The site on the protein-export chaperone SecB posed a problem of mixed chemistry. Built mostly from strands, it set isoleucines among lysines, acids and neutral polar groups, so a binder had to cover nonpolar surface without leaving buried polar atoms unpaired.

Target sequence: MNKIKQGAFQISSIEIKKFNFEQNPEIKEGDIDKFEFSRTIGAIAQKKDNKEKDKFLVQLDLNIKANNNNKKNIYNISTSIVSLIEFEVKDEQNEFLLNNAVAIMFSYLRPMIAQITMLSGFPPYHLQPVSFEEFKVKIINEK

The starting binder was a nanobody of 113 residues: QVQLVESGGGLVQPGRSLRLSCAASGYNGDIMYAAWYRQAPGKQRELVASILIDDFTYYADSVKGRFTISRDNGKNTVYLQMNSLKPEDTAVYYCNVFSESYWGQGTQVTVSS

Here is the predicted structure of the unmutated complex.
Amino acid sequence: MNKIKQGAFQISSIEIKKFNFEQNPEIKEGDIDKFEFSRTIGAIAQKKDNKEKDKFLVQLDLNIKANNNNKKNIYNISTSIVSLIEFEVKDEQNEFLLNNAVAIMFSYLRPMIAQITMLSGFPPYHLQPVSFEEFKVKIINEK
Amino acid sequence: QVQLVESGGGLVQPGRSLRLSCAASGYNGDIMYAAWYRQAPGKQRELVASILIDDFTYYADSVKGRFTISRDNGKNTVYLQMNSLKPEDTAVYYCNVFSESYWGQGTQVTVSS
């Protein structure tokens, strides 16, 4: 029997800082055909000073470009989501678990992107699963 | 297709200033994260400054108070203002946007008498 365990960290805040969806104003009816998608994903974390816990402010950035078969740009999405990630016990290994937090943050963007693309008259774009096991979150010192 | 072009480097005397620019071409999104790195001969590339979505900035200890990073999304450009330059600032400076995805070719900064 599986038990549900509380994870190694808590997400104490989640904020979408930017969500920009822009359609190419010059698209025509015949331009909407098979799409080719490209995307970039990056994450940055700031370690926050705290005597009792390890706290990281994590920023996940995602860009998506949708082009048709003729390389004509159809739409672009730029989004940034920020979360405060807290570990109850200080540990030097905590920063290596931030990729798990990024995976959760990514999952918040998935339904939003599908919905905004569908409601904009396009096929819904479903972000495919991405393995974050080897994803590197860049850590910077708090200033 | 996305290209980053650094400019503004050069040879300057200690104590002078330079402003580096990084122009993104072929990039259609907003710059939500940007950073400047530098690499001196025989050394590893090191983070110098970064700027995040809320305009929060980070600076390496060696440049705090002397360097300022900024961006202008209207021009798809990132800047590094370098004041009170020292010989140890001599390096090739690289910009990076969107974390690890896009890098420029670098611009040489040389500080010497």
């Amino acid at each position: 029997m599986n038990k549900i365990k509380q994870g190694a960290f808590q997400i104490s805040s989640i904020e979408i800082k930017k969500f920009n969806f822009e359609q190419n104003p010059e698209i025509k009816e015949g331009d909407i055909d098979k799409f080719e998608f490209s995307r970039t994903i990056g994450a940055i974390a700031q370690k926050k000073d705290n005597k009792e816990k390890d706290k990281f402010l994590v920023q996940l950035d995602l860009n998506i470009k949708a082009n048709n078969n003729n390389k004509k740009n159809i739409y672009n999405i730029s989004t940034s989501i920020v979360s405060l990630i807290e570990f109850e016990v200080k540990d030097e290994q905590n920063e290596f678990l931030l990729n798990n937090a990024v995976a959760i943050m990514f999952s918040y963007l998935r339904p939003m992107i599908a919905q905004i693309t569908m409601l904009s008259g396009f096929p819904p774009y479903h972000l495919q699963p991405v393995s974050f096991e080897e994803f590197k979150v860049k850590i910077i010192n708090e200033k | 297709q996305v290209q980053l072009v650094e400019s503004g480097g050069g040879l300057v005397q200690p104590g002078r200033s330079l402003r580096l620019s990084c122009a993104a071409s072929g990039y259609n999104g907003d710059i939500m994260y940007a950073a400047w790195y530098r690499q001196a001969p025989g050394k590893q590339r090191e983070l110098v400054a970064s700027i995040l979505i809320d305009d929060f900035t980070y600076y390496a200890d060696s440049v705090k108070g002397r360097f300022t990073i900024s961006r202008d999304n209207g021009k798809n450009t990132v800047y590094l203002q370098m004041n009170s330059l020292k010989p140890e600032d001599t390096a090739v400076y690289y910009c990076n946007v969107f974390s690890e995805s896009y890098w420029g070719q670098g611009t040489q900064v040389t500080v010497s008498s």

Residues are numbered sequentially along each chain, not by an antibody scheme, and all replacements were in the binder. Every structure and every effect on binding was a computational judgment of a predicted interface, not a measurement.

## Variant 1: positions 26 and 54

G26→Y/D54→V was predicted to be strongly unfavorable for binding. In CDR1, G26 had grazed target K65, while D54 in CDR2 had formed a salt bridge with target K17. The variant could not be placed reliably, leaving its contacts unknown. Valine cannot make that bridge, and tyrosine is bulkier and restricts the backbone more than glycine, so either could have been responsible.

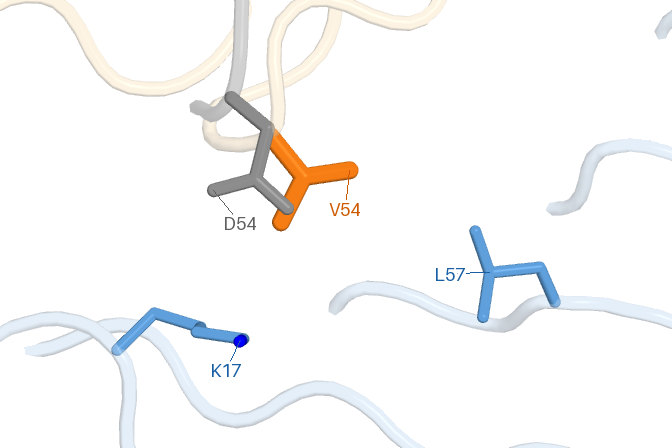
D54→V is shown near target K17 and L57, with the old side chain gray, the new one orange and target residues blue. Throughout, dashed lines are the polar contacts of just the one model drawn; some don't hold up in repeat predictions, and the text doesn't count them.

## Variant 2: positions 54 and 56

With D54→E/F56→E, engagement with the target was expected to stay about the same, and the starting sequence remained the working design. The longer E54 kept the salt bridge to target K17. Binder position 56 traded contact with target Q46 for a bridge to target K48, and binder L47 gained contact with target I140. These gains and losses may have balanced.

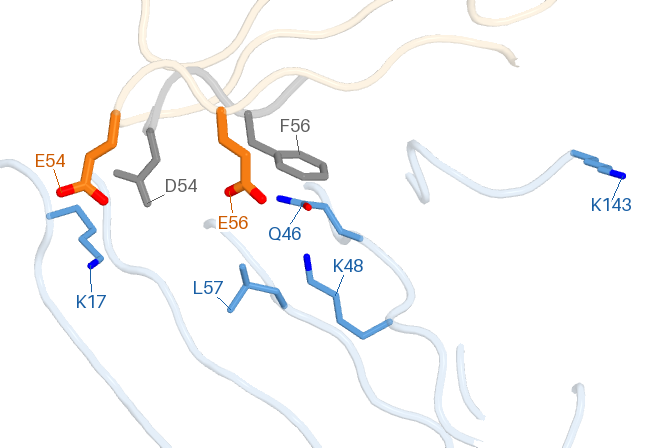
D54→E/F56→E is shown with target K17, Q46, K48, L57 and K143.

## Variant 3: positions 53 and 59

For I53→L/Y59→M, predicted affinity declined sharply. Binder I53 had nestled against target K17, K18, Q59 and S80, with a backbone hydrogen bond to Q59, whereas binder Y59 had made no consistent contact. No trustworthy pose emerged. Leucine branches farther from the backbone than isoleucine and may have fitted poorly, though an indirect effect of losing Y59 could not be excluded.

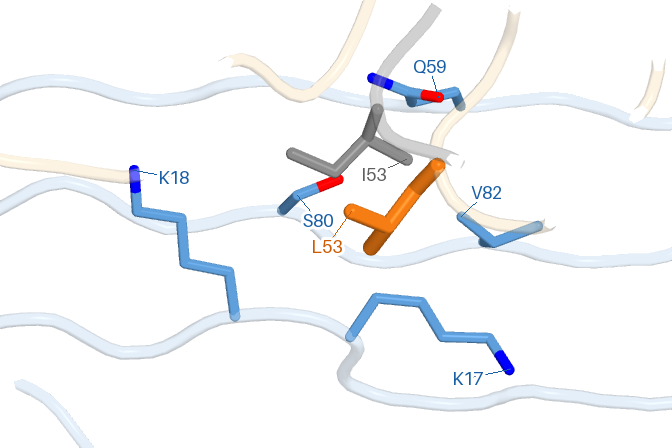
I53→L is shown among target K17, K18, Q59, S80 and V82.

## Variant 4: positions 58 and 102

The next change was Y58→S/Y102→D, and the computed outcome was a decline in binding. Y58 in CDR2 had rested against target I140 and N141, and Y102 in CDR3 against target T40. The new arrangement was uncertain, but exchanging broad rings for short polar groups plausibly removed useful packing at either place.

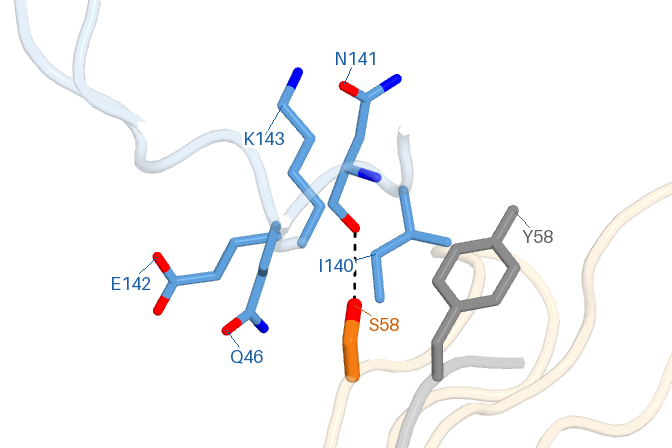
Y58→S is shown with target Q46, I140, N141, E142 and K143.

## Variant 5: positions 98 and 100

Modelling suggested that F98→M/E100→D left affinity far higher than before, and this became the working design. In CDR3, F98 had contacted target T40, D61 and N63. M98 kept these and also reached target I41 and L62, perhaps because a flexible chain could follow the strands better than a rigid ring.

Binder E100 had only brushed target K138, but the shorter D100 formed a salt bridge with it. Elsewhere, binder N28 gained a backbone hydrogen bond to target S78, binder Y102 a hydrogen bond to target T40, and binder L47 contact with target I140. Neither replacement could be given sole credit.

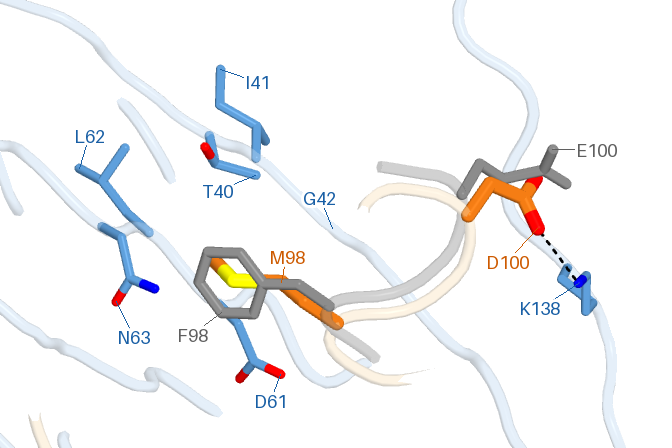
F98→M/E100→D is shown with target T40, I41, D61, L62, N63 and K138.

## Variant 6: position 98

Grafting M98→N onto the working design greatly loosened its predicted grip. Asparagine only skimmed target G42, D61 and N63. Binder Y102 lost its hold on target T40, and binder N28 exchanged its bond to target S78 for contact with target K65. A short amide apparently could not fill methionine's space, even with polar partners nearby.

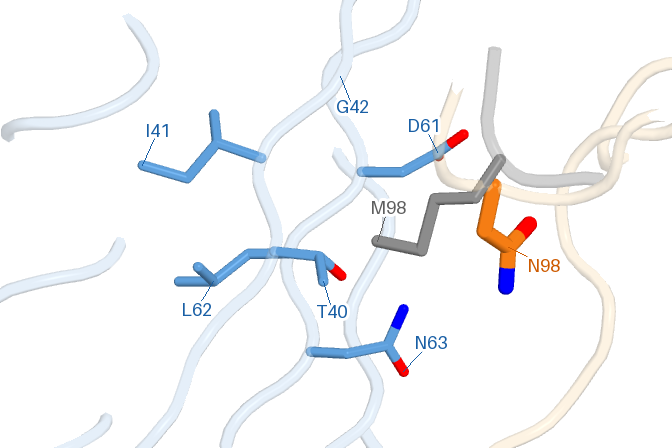
M98→N is shown with target T40, I41, G42, D61, L62 and N63.

## Variant 7: positions 28 and 98

N28→T/M98→K was computed to be highly unfavorable. Binder N28 had touched target N76 and made a backbone bond to target S78, and M98 had reached target I41 and L62. The variant had no dependable binding geometry. Lysine is flexible like methionine, but burying its charge may have been costly despite nearby target D61. The threonine may also have contributed.

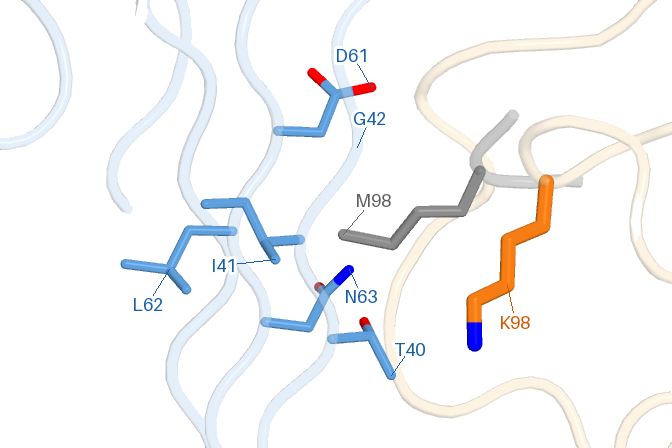
M98→K is shown with target T40, I41, G42, D61, L62 and N63.

## Variant 8: position 52

When the binder took on L52→F, its predicted engagement was enhanced, and the replacement joined the working design. In CDR2, leucine had contacted target Q46, Q59 and I140; phenylalanine lay against target I44, Q46 and I140. Its broader nonpolar face probably suited the two isoleucines. Binder Y33 gained a backbone hydrogen bond to target D61, although binder M32 lost one to target Q59 and binder S99 lost contact with target I44.

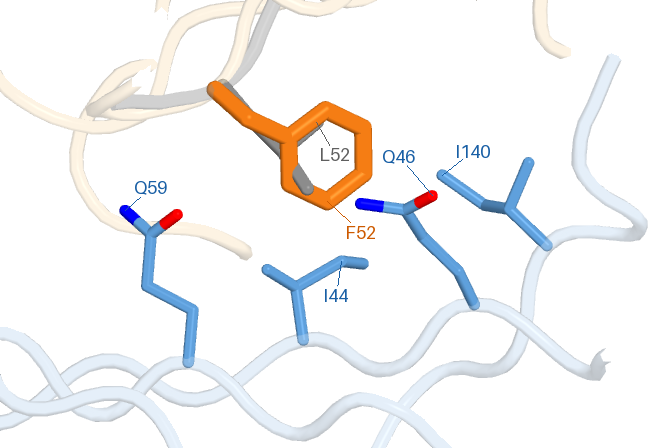
L52→F is shown with target I44, Q46, Q59 and I140.

## Variant 9: position 52

For F52→Y, modelled affinity declined. The ring still met target I44 and Q46 but lost I140, and new contacts from binder N28 to target K65 and binder M32 to target S78 did not compensate. The added hydroxyl, which needs water or a bonding partner, may have shifted the ring.

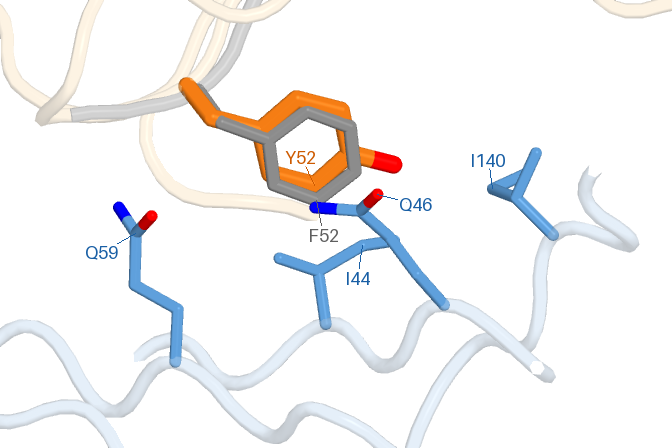
F52→Y is shown with target I44, Q46, Q59 and I140.

## Variant 10: position 53

The binder next received I53→K, and the predicted result was a steep loss of binding. No reliable complex was obtained. Isoleucine had sat against target K17 and K18, so lysine probably brought like charges together while removing a compact nonpolar shape.

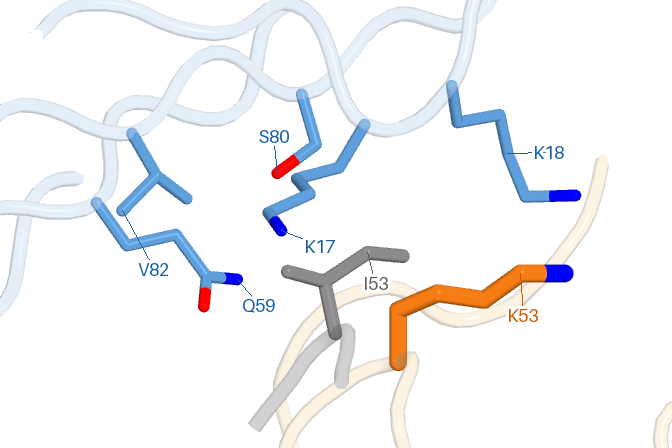
I53→K is laid onto the earlier design's pose beside target K17, K18, Q59, S80 and V82.

## Variant 11: position 50

Calculation suggested that S50→Y left affinity far lower than before. This CDR2 serine had only lightly touched target I140, and the variant's placement was unresolved. A large ring may have crowded the target or neighboring binder residues, since a light contact need not mean spare room.

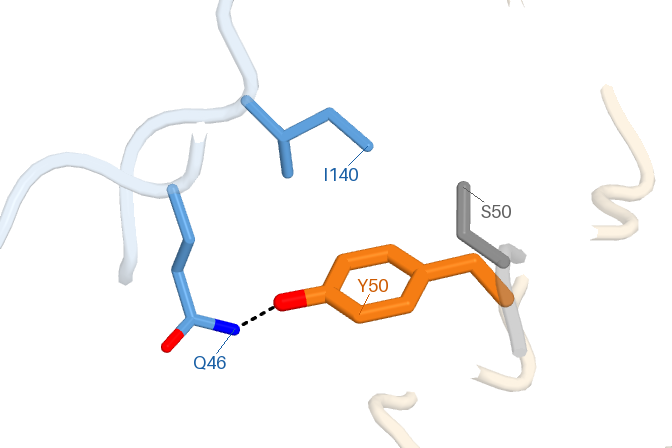
S50→Y is shown near target Q46 and I140.

## Variant 12: position 52

Introducing F52→W left the predicted grip essentially unchanged, so the working design kept phenylalanine. Tryptophan retained target I44, Q46 and I140 and added A45 and Q59. Binder Y33 and Y37 gained packing against target I140 and K138, respectively. Binder M32 recovered its backbone bond to target Q59, while Y33 lost its own to target D61. Wider contact thus brought no clear computed benefit.

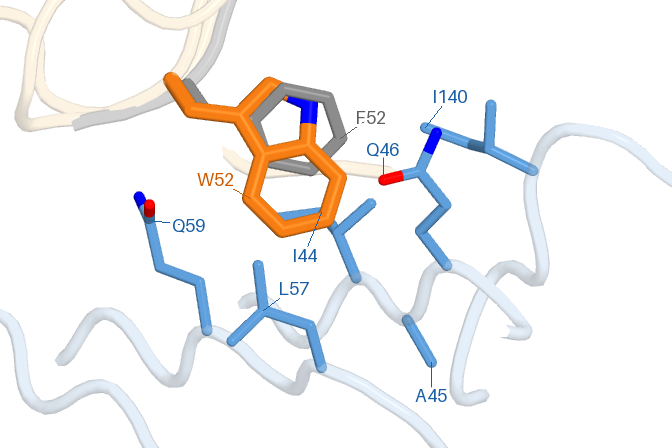
F52→W is shown with target I44, A45, Q46, L57, Q59 and I140.

## Variant 13: position 98

M98→T was predicted to be very unfavorable. Threonine kept only a glancing contact with target T40. Binder S101 lost its hydrogen bond to the backbone of target I41, and binder Y102 its bond to T40, despite gains for binder M32 at target Q59 and S78. As with asparagine, a short polar residue seemed to unsettle neighboring parts of CDR3.

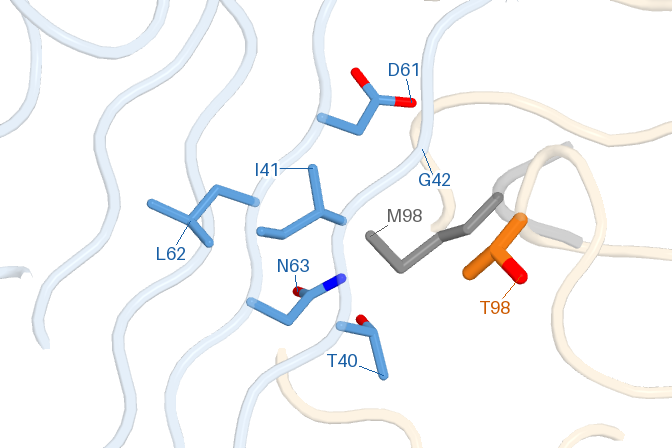
M98→T is shown with target T40, I41, G42, D61, L62 and N63.

## Variant 14: positions 33 and 50

With Y33→H/S50→T, engagement was expected to be impaired. Like tyrosine, histidine contacted target I44 and bonded to D61, and it also reached target G42 and A43. Binder T50 only grazed target I44 and I140. Contacts of binder N28 and D30 were rearranged, and binder M98 lost target I41 and L62. That loss may explain the decline, but it could not be traced to either replacement.

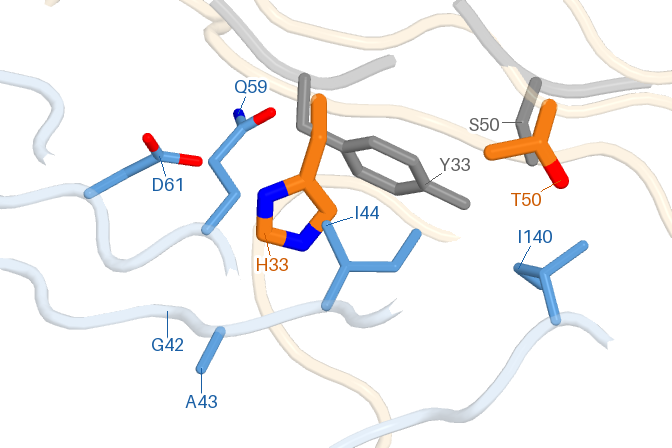
Y33→H/S50→T is shown with target G42, A43, I44, Q59, D61 and I140.

## Variant 15: positions 53 and 57

For I53→M/T57→I, computed affinity fell sharply, with no credible pose to inspect. Binder T57 had lacked steady target contact, which pointed tentatively to a poorer fit of M53 against target K17, K18, Q59 and S80. The new I57 might also have altered the shape of CDR2.

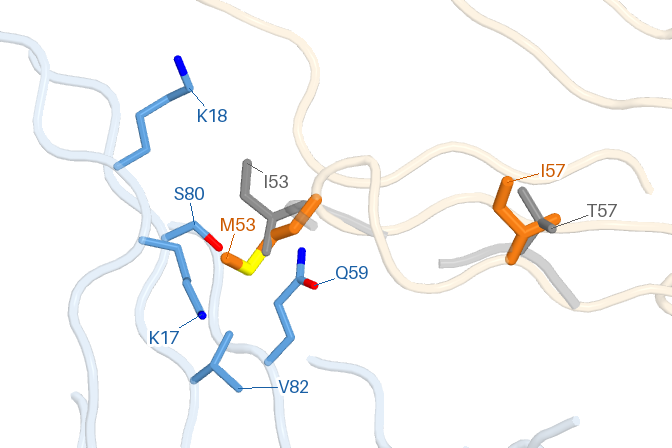
I53→M/T57→I is laid onto the earlier design's pose with target K17, K18, Q59, S80 and V82.

## What the predictions favored

The best design overall was variant 8, which carried L52→F/F98→M/E100→D. Its interface was confidently modelled, and it was predicted to bind far better than the start.

Final sequence: QVQLVESGGGLVQPGRSLRLSCAASGYNGDIMYAAWYRQAPGKQRELVASIFIDDFTYYADSVKGRFTISRDNGKNTVYLQMNSLKPEDTAVYYCNVMSDSYWGQGTQVTVSS

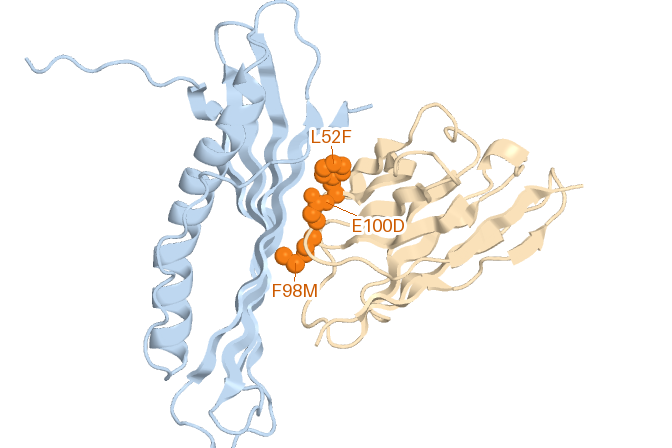
The whole final complex is shown with the target pale blue, the binder pale orange and the side chains from L52→F/F98→M/E100→D as orange spheres.

The predictions favored a long, flexible, uncharged methionine at binder position 98, reaching target I41 and L62, alongside an aspartate at 100 paired with target K138. At binder position 52 they favored an aromatic ring spanning target I44 and I140, with phenylalanine and tryptophan about equal. They also favored retaining binder I53 against target K17, K18, Q59 and S80, and a small serine at binder position 50. Binder Y33, Y58 and Y102 supplied supporting contacts, though they were replaced only in pairs of changes, and the salt bridge from binder D30 to target K18 was never tested directly.

The changes to avoid, according to the predictions, were short polar residues at binder position 98, tyrosine's hydroxyl at 52, positive charge at 53 and bulk at 50. Lysine at 98 and leucine or methionine at 53 were also suspect, although each had appeared only alongside another replacement.